# Side-chain replacements in a minibinder against a Lutispora BMC domain-containing protein

The target was a BMC domain-containing protein from Lutispora.

Target sequence: MAGGALGLIEVVGLTTALAALDAACKNADVRLVGCEKVIGVDKAISITIEIAGQVAAVQSSVEAGEIAAKKVGKVIAVHVIPRPHEELEQIFMKFEEKYNQILLDNKIEEEK

Starting binder sequence: QTARFLFLLFQSIVSRFKESEEDDEEFIEFLKEFVREFEEFMEKKIKDAGDDEKAEIKAYLKKVKKVLN

Folding the sequences together gives this model.
């Protein structure tokens, strides 16, 4: 039975989150399965990116993402949480279905 | 593959902002800066991309510009 994990990287600002996710995805086979946002009273935005994959991949990718994010901005926290692999697949499918549908529809219309 | 996830991240955040802060002038100004940050990040990424990924990134950037217009 293959184990999986959910990795969380909480950062300040969009560019920091992009850098974290880019480095994490380049590091190992992980997928974006969610995000959370919080807007502070000083208009700073904290973003938690949620990545999923096998435990070793997530551990390595969270570390790589944290390192990259620290070069760009602030990292608030990182976590790795073990999860059954089947649970992670369902989370990924629901997240992608919700936010990817518009791209598929617009692809047909952009030809003309 | 990472370009797709970066765009998915952008889209998910913008969608959540629209659900919670629909009509505020401060939201519109924040969204403009948000789009600029994403565009700048992706333009740097396109330099090292292969031809197929460049085309994908350009398609995403086209959709992102529509968010403002």
């Amino acid at each position: 039975m293959a184990g999986g994990a959910l990795g969380l990287i909480e950062v300040v600002g969009l560019t920091t989150a992009l850098a974290a996710l880019d480095a994490a995805c380049k590091n190992a086979d992980v997928r974006l399965v969610g995000c959370e946002k919080v807007i502070g009273v000083d208009k700073a935005i904290s973003i938690t990116i949620e990545i999923a994959g096998q435990v070793a991949a997530v551990q390595s990718s969270v570390e790589a993402g944290e390192i990259a994010a620290k070069k760009v901005g602030k990292v608030i926290a990182v976590h790795v949480i073990p999860r059954p692999h089947e649970e992670l697949e369902q989370i990924f499918m629901k997240f992608e279905e919700k936010y990817n549908q518009i791209l598929l529809d617009n692809k047909i219309e952009e030809e003309k | 593959q990472t370009a797709r996830f970066l765009f998915l991240l952008f889209q998910s955040i913008v969608s959540r902002f629209k659900e919670s802060e629909e009509d505020d002038e401060e939201f519109i100004e924040f969204l403009k800066e948000f789009v600029r940050e994403f565009e700048e990040f992706m333009e740097k990424k396109i330099k090292d991309a292969g031809d197929d990924e460049k085309a994908e990134i350009k398609a995403y950037l086209k959709k992102v510009k529509k968010v403002l217009n």

All structures and binding effects described here were predicted by computation, not measured.

## Contacts with the target's C-terminal helix and strands

In round 1, the replacement L8M in binder helix 1 was computed to be favorable and was kept. Leucine had rested against target F95 and Y99, whereas methionine touched only F95, and binder Y60 lost contact with target L103. The flexible methionine may have fitted this aromatic surface more comfortably, but the contacts alone did not explain the gain.

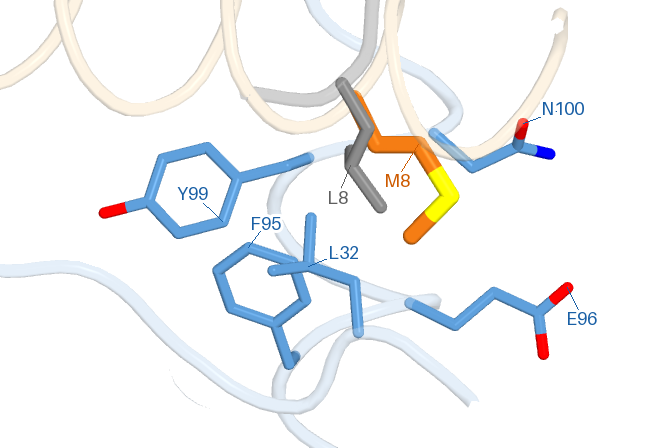
L8M with target L32, F95, E96, Y99 and N100, showing the old side chain in gray, the new one in orange and target residues in blue. In every panel, a dashed line is a polar contact in that particular model; the text goes by what most predictions agree on, which may be fewer bonds.

Round 2 introduced R16Q+F30Y, and the modelled interaction got stronger. Binder Q16 gave up arginine's salt bridge to target E36, kept the hydrogen bond to the C35 backbone and added another to the K37 backbone. In helix 2, F30 had only grazed target K43, while Y30 lay against I45. An amide is well suited to pairing with exposed strand backbone, although either replacement could have supplied the gain. Both were carried forward.

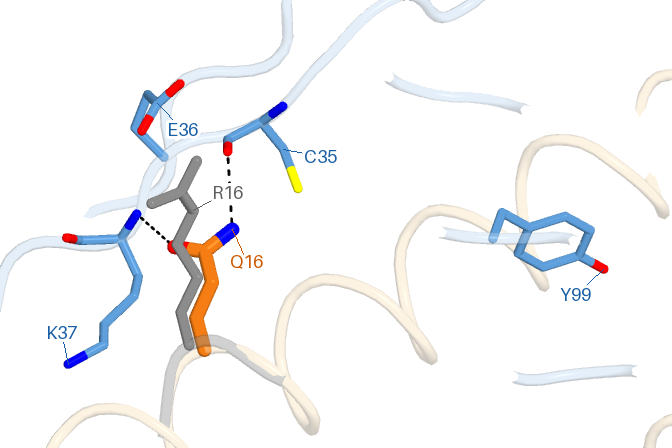
R16Q beside target C35, E36, K37 and Y99.

Q11E, in round 3, made little difference to the calculation and was not retained. This helix 1 side chain exchanged its contact with target I102 for packing against Y99 and a hydrogen bond to N106, apparently an even trade.

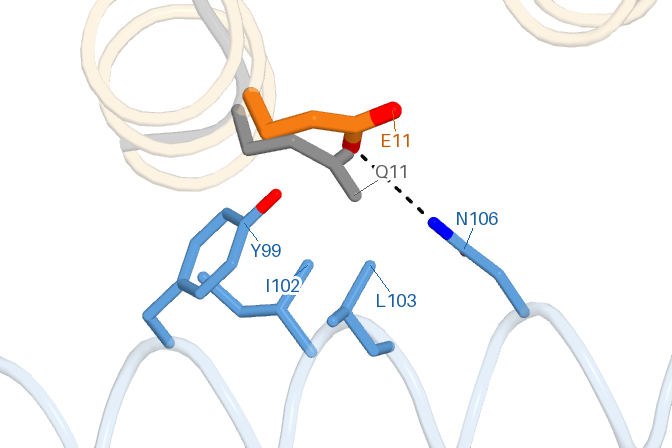
Q11E with target Y99, I102, L103 and N106.

## The surface around target D22

Round 4 tested K45A in helix 2, which was disfavored by the calculation and dropped. The lysine had formed a salt bridge with target D22 while lying near the like charge of K26. Alanine reached neither, and binder F17 also lost target I39. The salt bridge was probably worth more than the nearby repulsion cost.

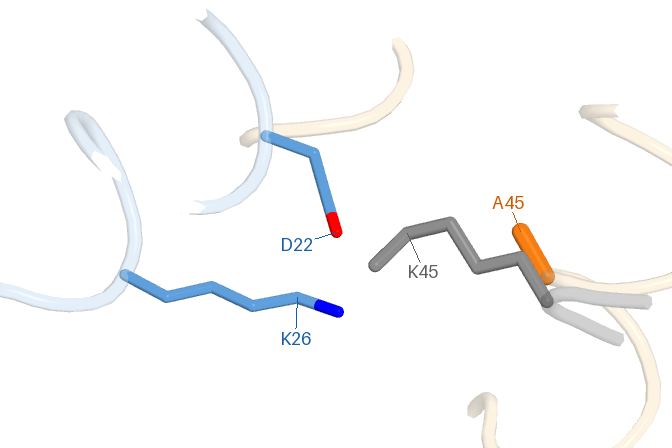
K45A opposite target D22 and K26.

With L6Y in round 5, the modelled interaction got weaker, so leucine stayed. Tyrosine preserved the packing of helix 1 against target L18, L21 and D22 and added a hydrogen bond to D22. However, binder E37 lost its hydrogen bonds to target T15, and binder F41 left target A19, suggesting that the larger ring displaced neighboring helix 2.

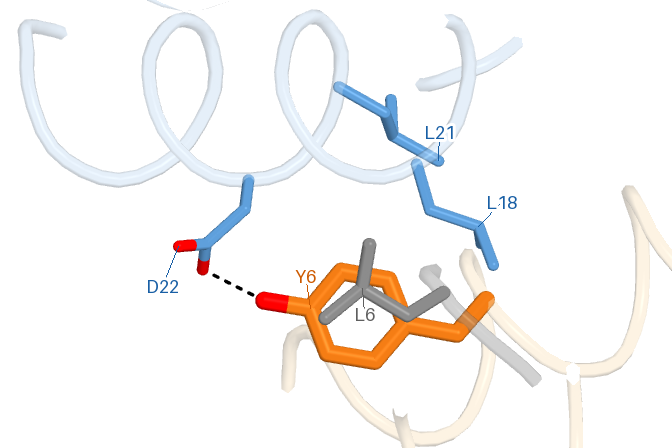
L6Y among target L18, L21 and D22.

The round 6 variant, F5M+L6K, was far less likely to bind, by the model, and was discarded. Binder M5 touched target C25, R31 and L32, as phenylalanine had. Binder K6 gained a salt bridge to target D22 but lost L21. Placing a charge in a largely nonpolar site was a plausible cause, though the loss of the aromatic ring at position 5 could also have contributed.

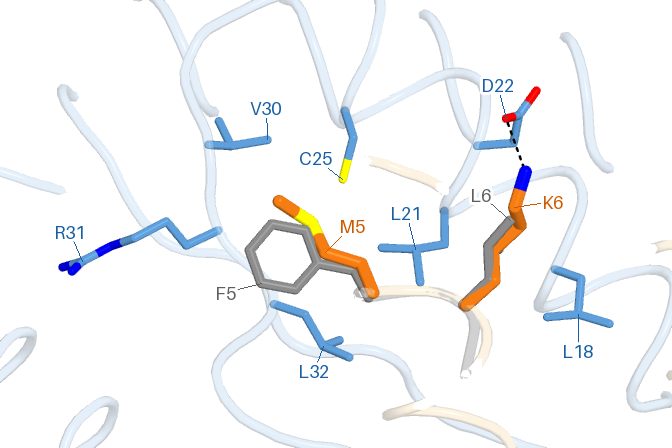
F5M+L6K with target L18, L21, D22, C25, R31 and L32.

In round 7, T2H was computed to be roughly neutral and was not adopted. At the start of helix 1, threonine had touched target D22 and C25. Histidine kept C25 and reached K26 in place of D22, shifting the contact without evident benefit.

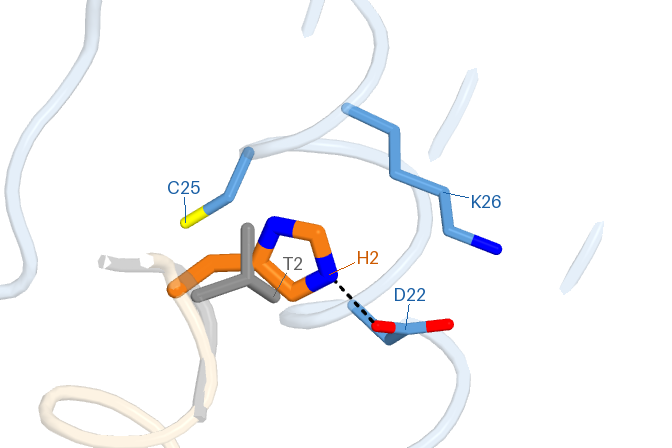
T2H near target D22, C25 and K26.

Round 8 combined L6F+K45T, which was computed to be unfavorable and was set aside. Binder F6 met the same target residues as leucine, but T45 could not maintain the salt bridge to target D22. Binder F17, F34 and E37 also lost packing against target I39, I45 and L14, respectively. Extra bulk at position 6 and lost charge at position 45 both echoed earlier rounds, and their effects could not be separated.

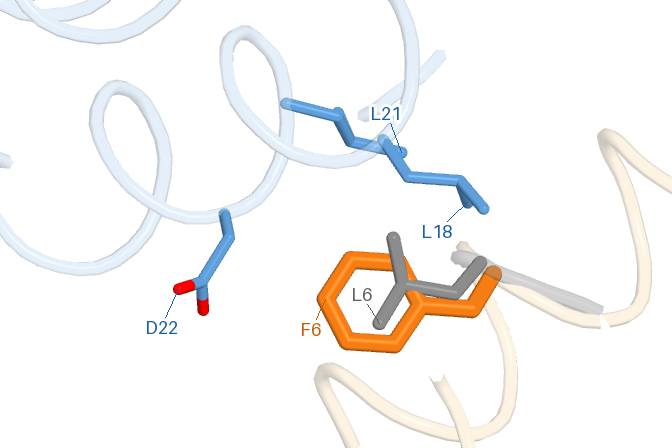
L6F against target L18, L21 and D22.

## Binder helix 2 and the target's K37–I45 segment

F17Q+E37H+F41W, in round 9, was strongly disfavored by the calculation and was not kept. Binder F17 had covered target K37, I39 and I45, whereas glutamine only brushed K37. In helix 2, H37 lost the glutamate's packing against target L14 and its hydrogen bonds to T15, and W41 held target L18 and D22 but not A19. New contacts from binder E26 and F27 apparently could not offset losses spread over so much of the interface.

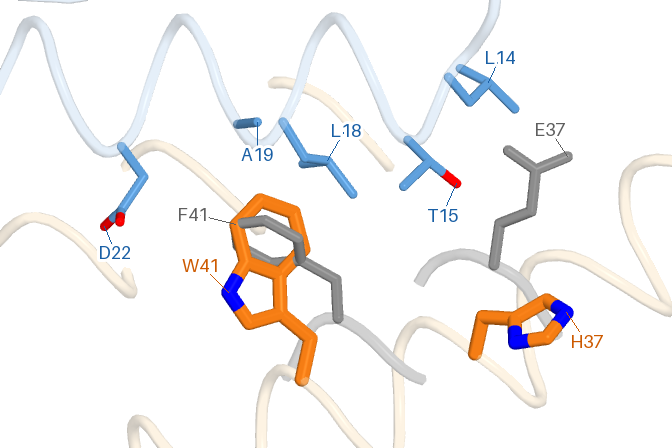
E37H+F41W with target L14, T15, L18, A19 and D22.

The modelled interaction weakened with Q16E+F17V in round 10, leaving the best design so far unchanged. Binder E16 still lay against target K37 but lost the backbone hydrogen bonds to C35 and K37; unlike an amide, a carboxylate cannot donate to a backbone carbonyl. The short V17 made no lasting contact with the patch that phenylalanine had covered. Either loss could have loosened this end of helix 1.

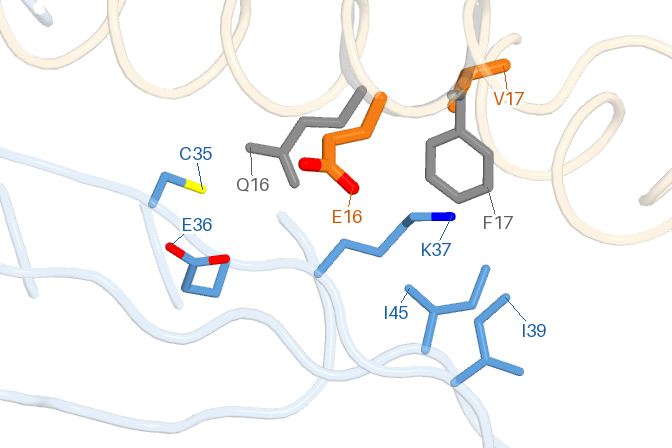
Q16E+F17V beside target C35, E36, K37, I39 and I45.

Round 11 brought E26D+K45R, which was favored by the calculation and became the best design so far. In the binder loop, E26 had scarcely reached target K43, while D26 formed a salt bridge with it. Binder R45 retained the salt bridge to target D22 and added packing against D22 and K26, despite the latter's positive charge. Better-placed charges at either site, or both, may have accounted for the gain.

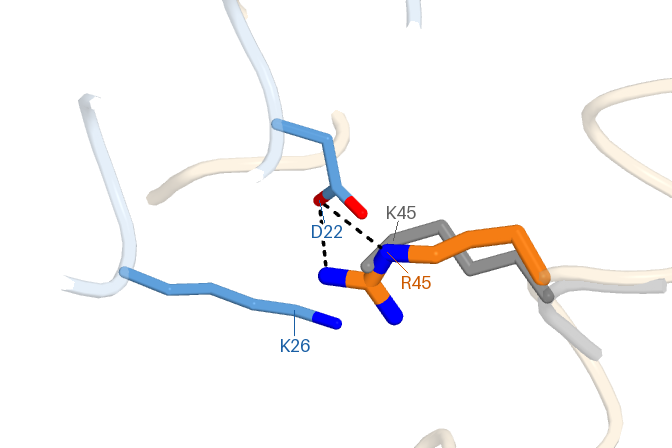
K45R with target D22 and K26.

## The middle of helix 1 and its surroundings

In round 12, F7H+S12T+K58E made the design more likely to bind, by the model, and all three replacements were carried forward. Binder F7 had leaned on target Y99 and L103; histidine gave up L103 but hydrogen-bonded to Y99. Binder T12, a methyl group larger than serine, touched target C35 as well as F95. Position 58 in helix 3 had no persistent contact before or after. Elsewhere, binder F10 reached target L14, and binder K66 formed a salt bridge with target E110. No single replacement could be credited.

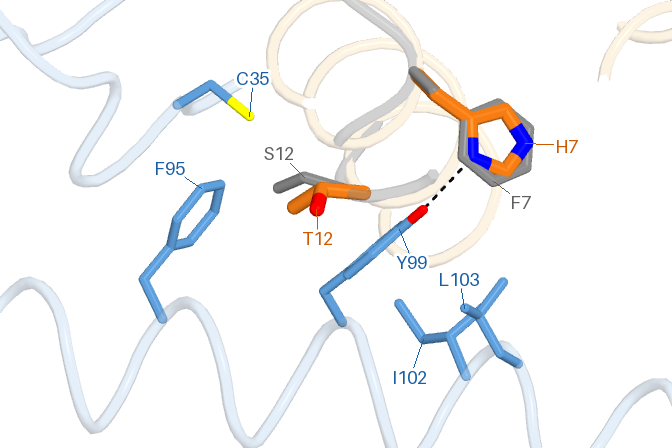
F7H+S12T with target C35, F95, Y99, I102 and L103.

The calculation was largely indifferent to E21D+F34L+K63M in round 13, and the set was not retained. Binder D21 preserved the salt bridge to target K37 and the contact with I39. Binder L34 kept target L14 but lost I45, and position 63 remained without a stable partner. Gains elsewhere, including binder F5 against target F92, may have balanced the smaller side chain at position 34.

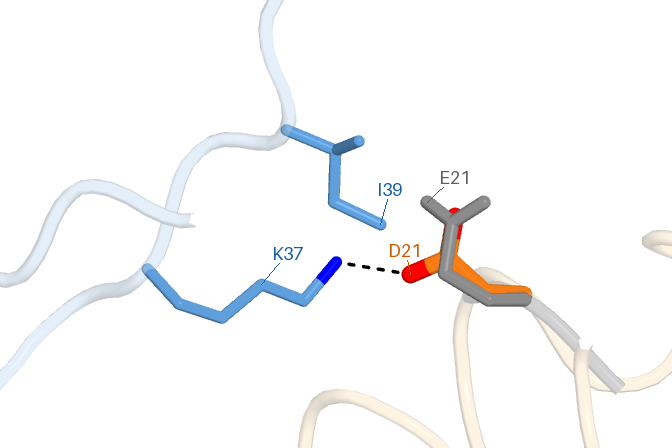
E21D next to target K37 and I39.

Round 14 tested H7K+L9Q+E37D, which was computed to be highly unfavorable and was rejected. The variant could not be placed reliably on the target, so its contacts were unknown. Binder L9 had been nestled among target A17, L18, L21, C35 and I49, a nonpolar pocket likely to suit glutamine poorly. The other replacements also put hydrogen bonds at risk, from binder H7 to target Y99 and from binder E37 to target T15.

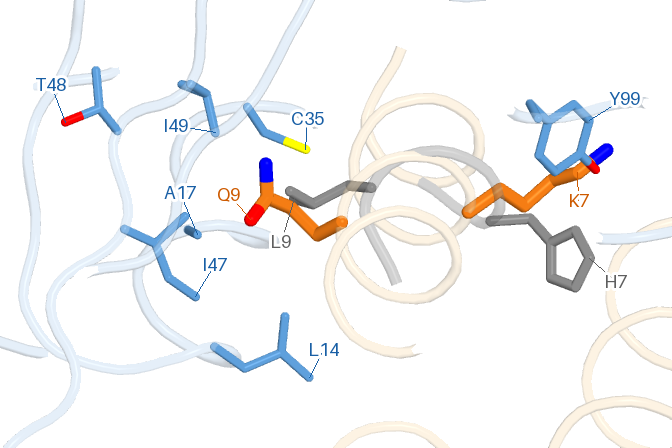
H7K+L9Q, laid onto the earlier design's pose, with target L14, A17, C35, I47, I49 and Y99.

## The binder's N terminus and the flank of helix 1

Q1T, in round 15, weakened the modelled interaction and was dropped. Neither residue at the binder's N terminus engaged the target consistently. Distant binder K66 lost its packing against target E110, but the contacts offered no clear explanation.

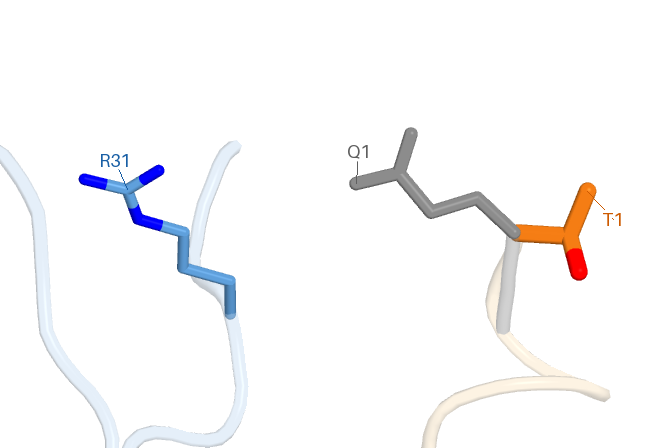
Q1T near target R31.

In round 16, T2I left the design much less likely to bind, by the model, and threonine was retained. Isoleucine kept target D22 but exchanged C25 for K26. Further along helix 1, binder M8, Q11 and T12 lost target E96, Y99 and F95, respectively. Because histidine had been tolerated here, size alone was an unlikely cause; the branched, nonpolar side chain may have shifted the helix.

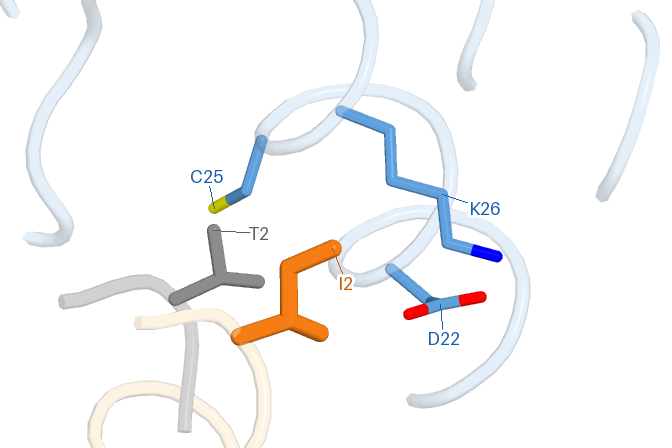
T2I with target D22, C25 and K26.

Round 17 introduced K18R, which left the modelled interaction about as strong as before and was not adopted. Neither side chain made a sustained contact with the target from this helix 1 position, and the charge was conserved.

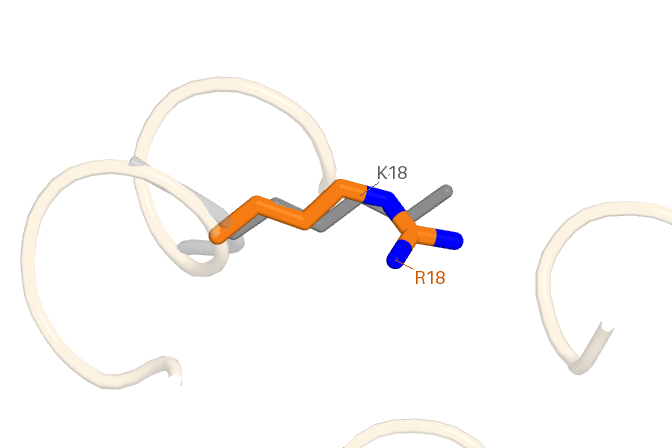
K18R, with no target residue close enough to be drawn.

Q11M+E21D, in round 18, was neither favored nor disfavored by the calculation and was not kept. Binder Q11 had touched only target Y99, whereas methionine also reached I102, L103, N106 and I108. Binder D21 kept the salt bridge to target K37 but lost I39, and binder K66 parted from target E110. The broader nonpolar contact may simply have compensated for these losses.

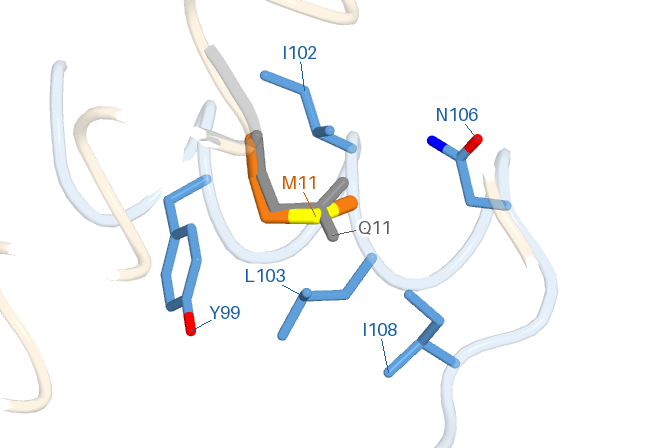
Q11M with target Y99, I102, L103, N106 and I108.

## The interface as a whole

The best design overall came from round 12 and carried F7H+L8M+S12T+R16Q+E26D+F30Y+K45R+K58E. Its modelled interaction was far stronger than that of the starting binder, and its interface was predicted with confidence.

Final binder sequence: QTARFLHMLFQTIVSQFKESEEDDEDFIEYLKEFVREFEEFMEKRIKDAGDDEKAEIEAYLKKVKKVLN

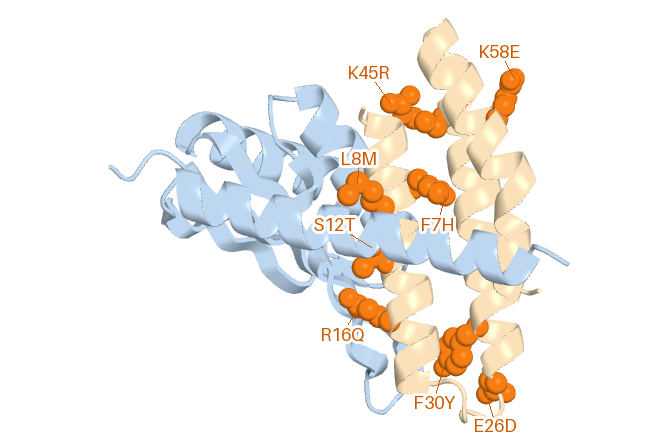
The final complex, with the target in pale blue, the binder in pale orange and side chains that differ from the start as orange spheres.

The predictions favored a nonpolar center on binder helix 1: L6 against target L18 and L21, L9 in the adjoining pocket, and M8 against target F95. Along the target's strands, they favored a binder with an amide at position 16 for backbone hydrogen bonds and aromatic rings at positions 17 and 30. The preferred polar rim paired binder H7 with target Y99, binder D26 with target K43, binder E37 with target T15, and a long positive side chain at position 45 with target D22. Of these preferences, only those at positions 6, 8 and 45 were supported by single replacements; the rest were inferred from combinations.

The calculations argued against a ring or a charge at binder position 6, short neutral residues at 45, isoleucine at 2 and threonine at 1. They also disfavored combinations that made position 9 polar, removed the ring at 17 or replaced the glutamate at 37. Extra contacts from position 11 brought no predicted benefit.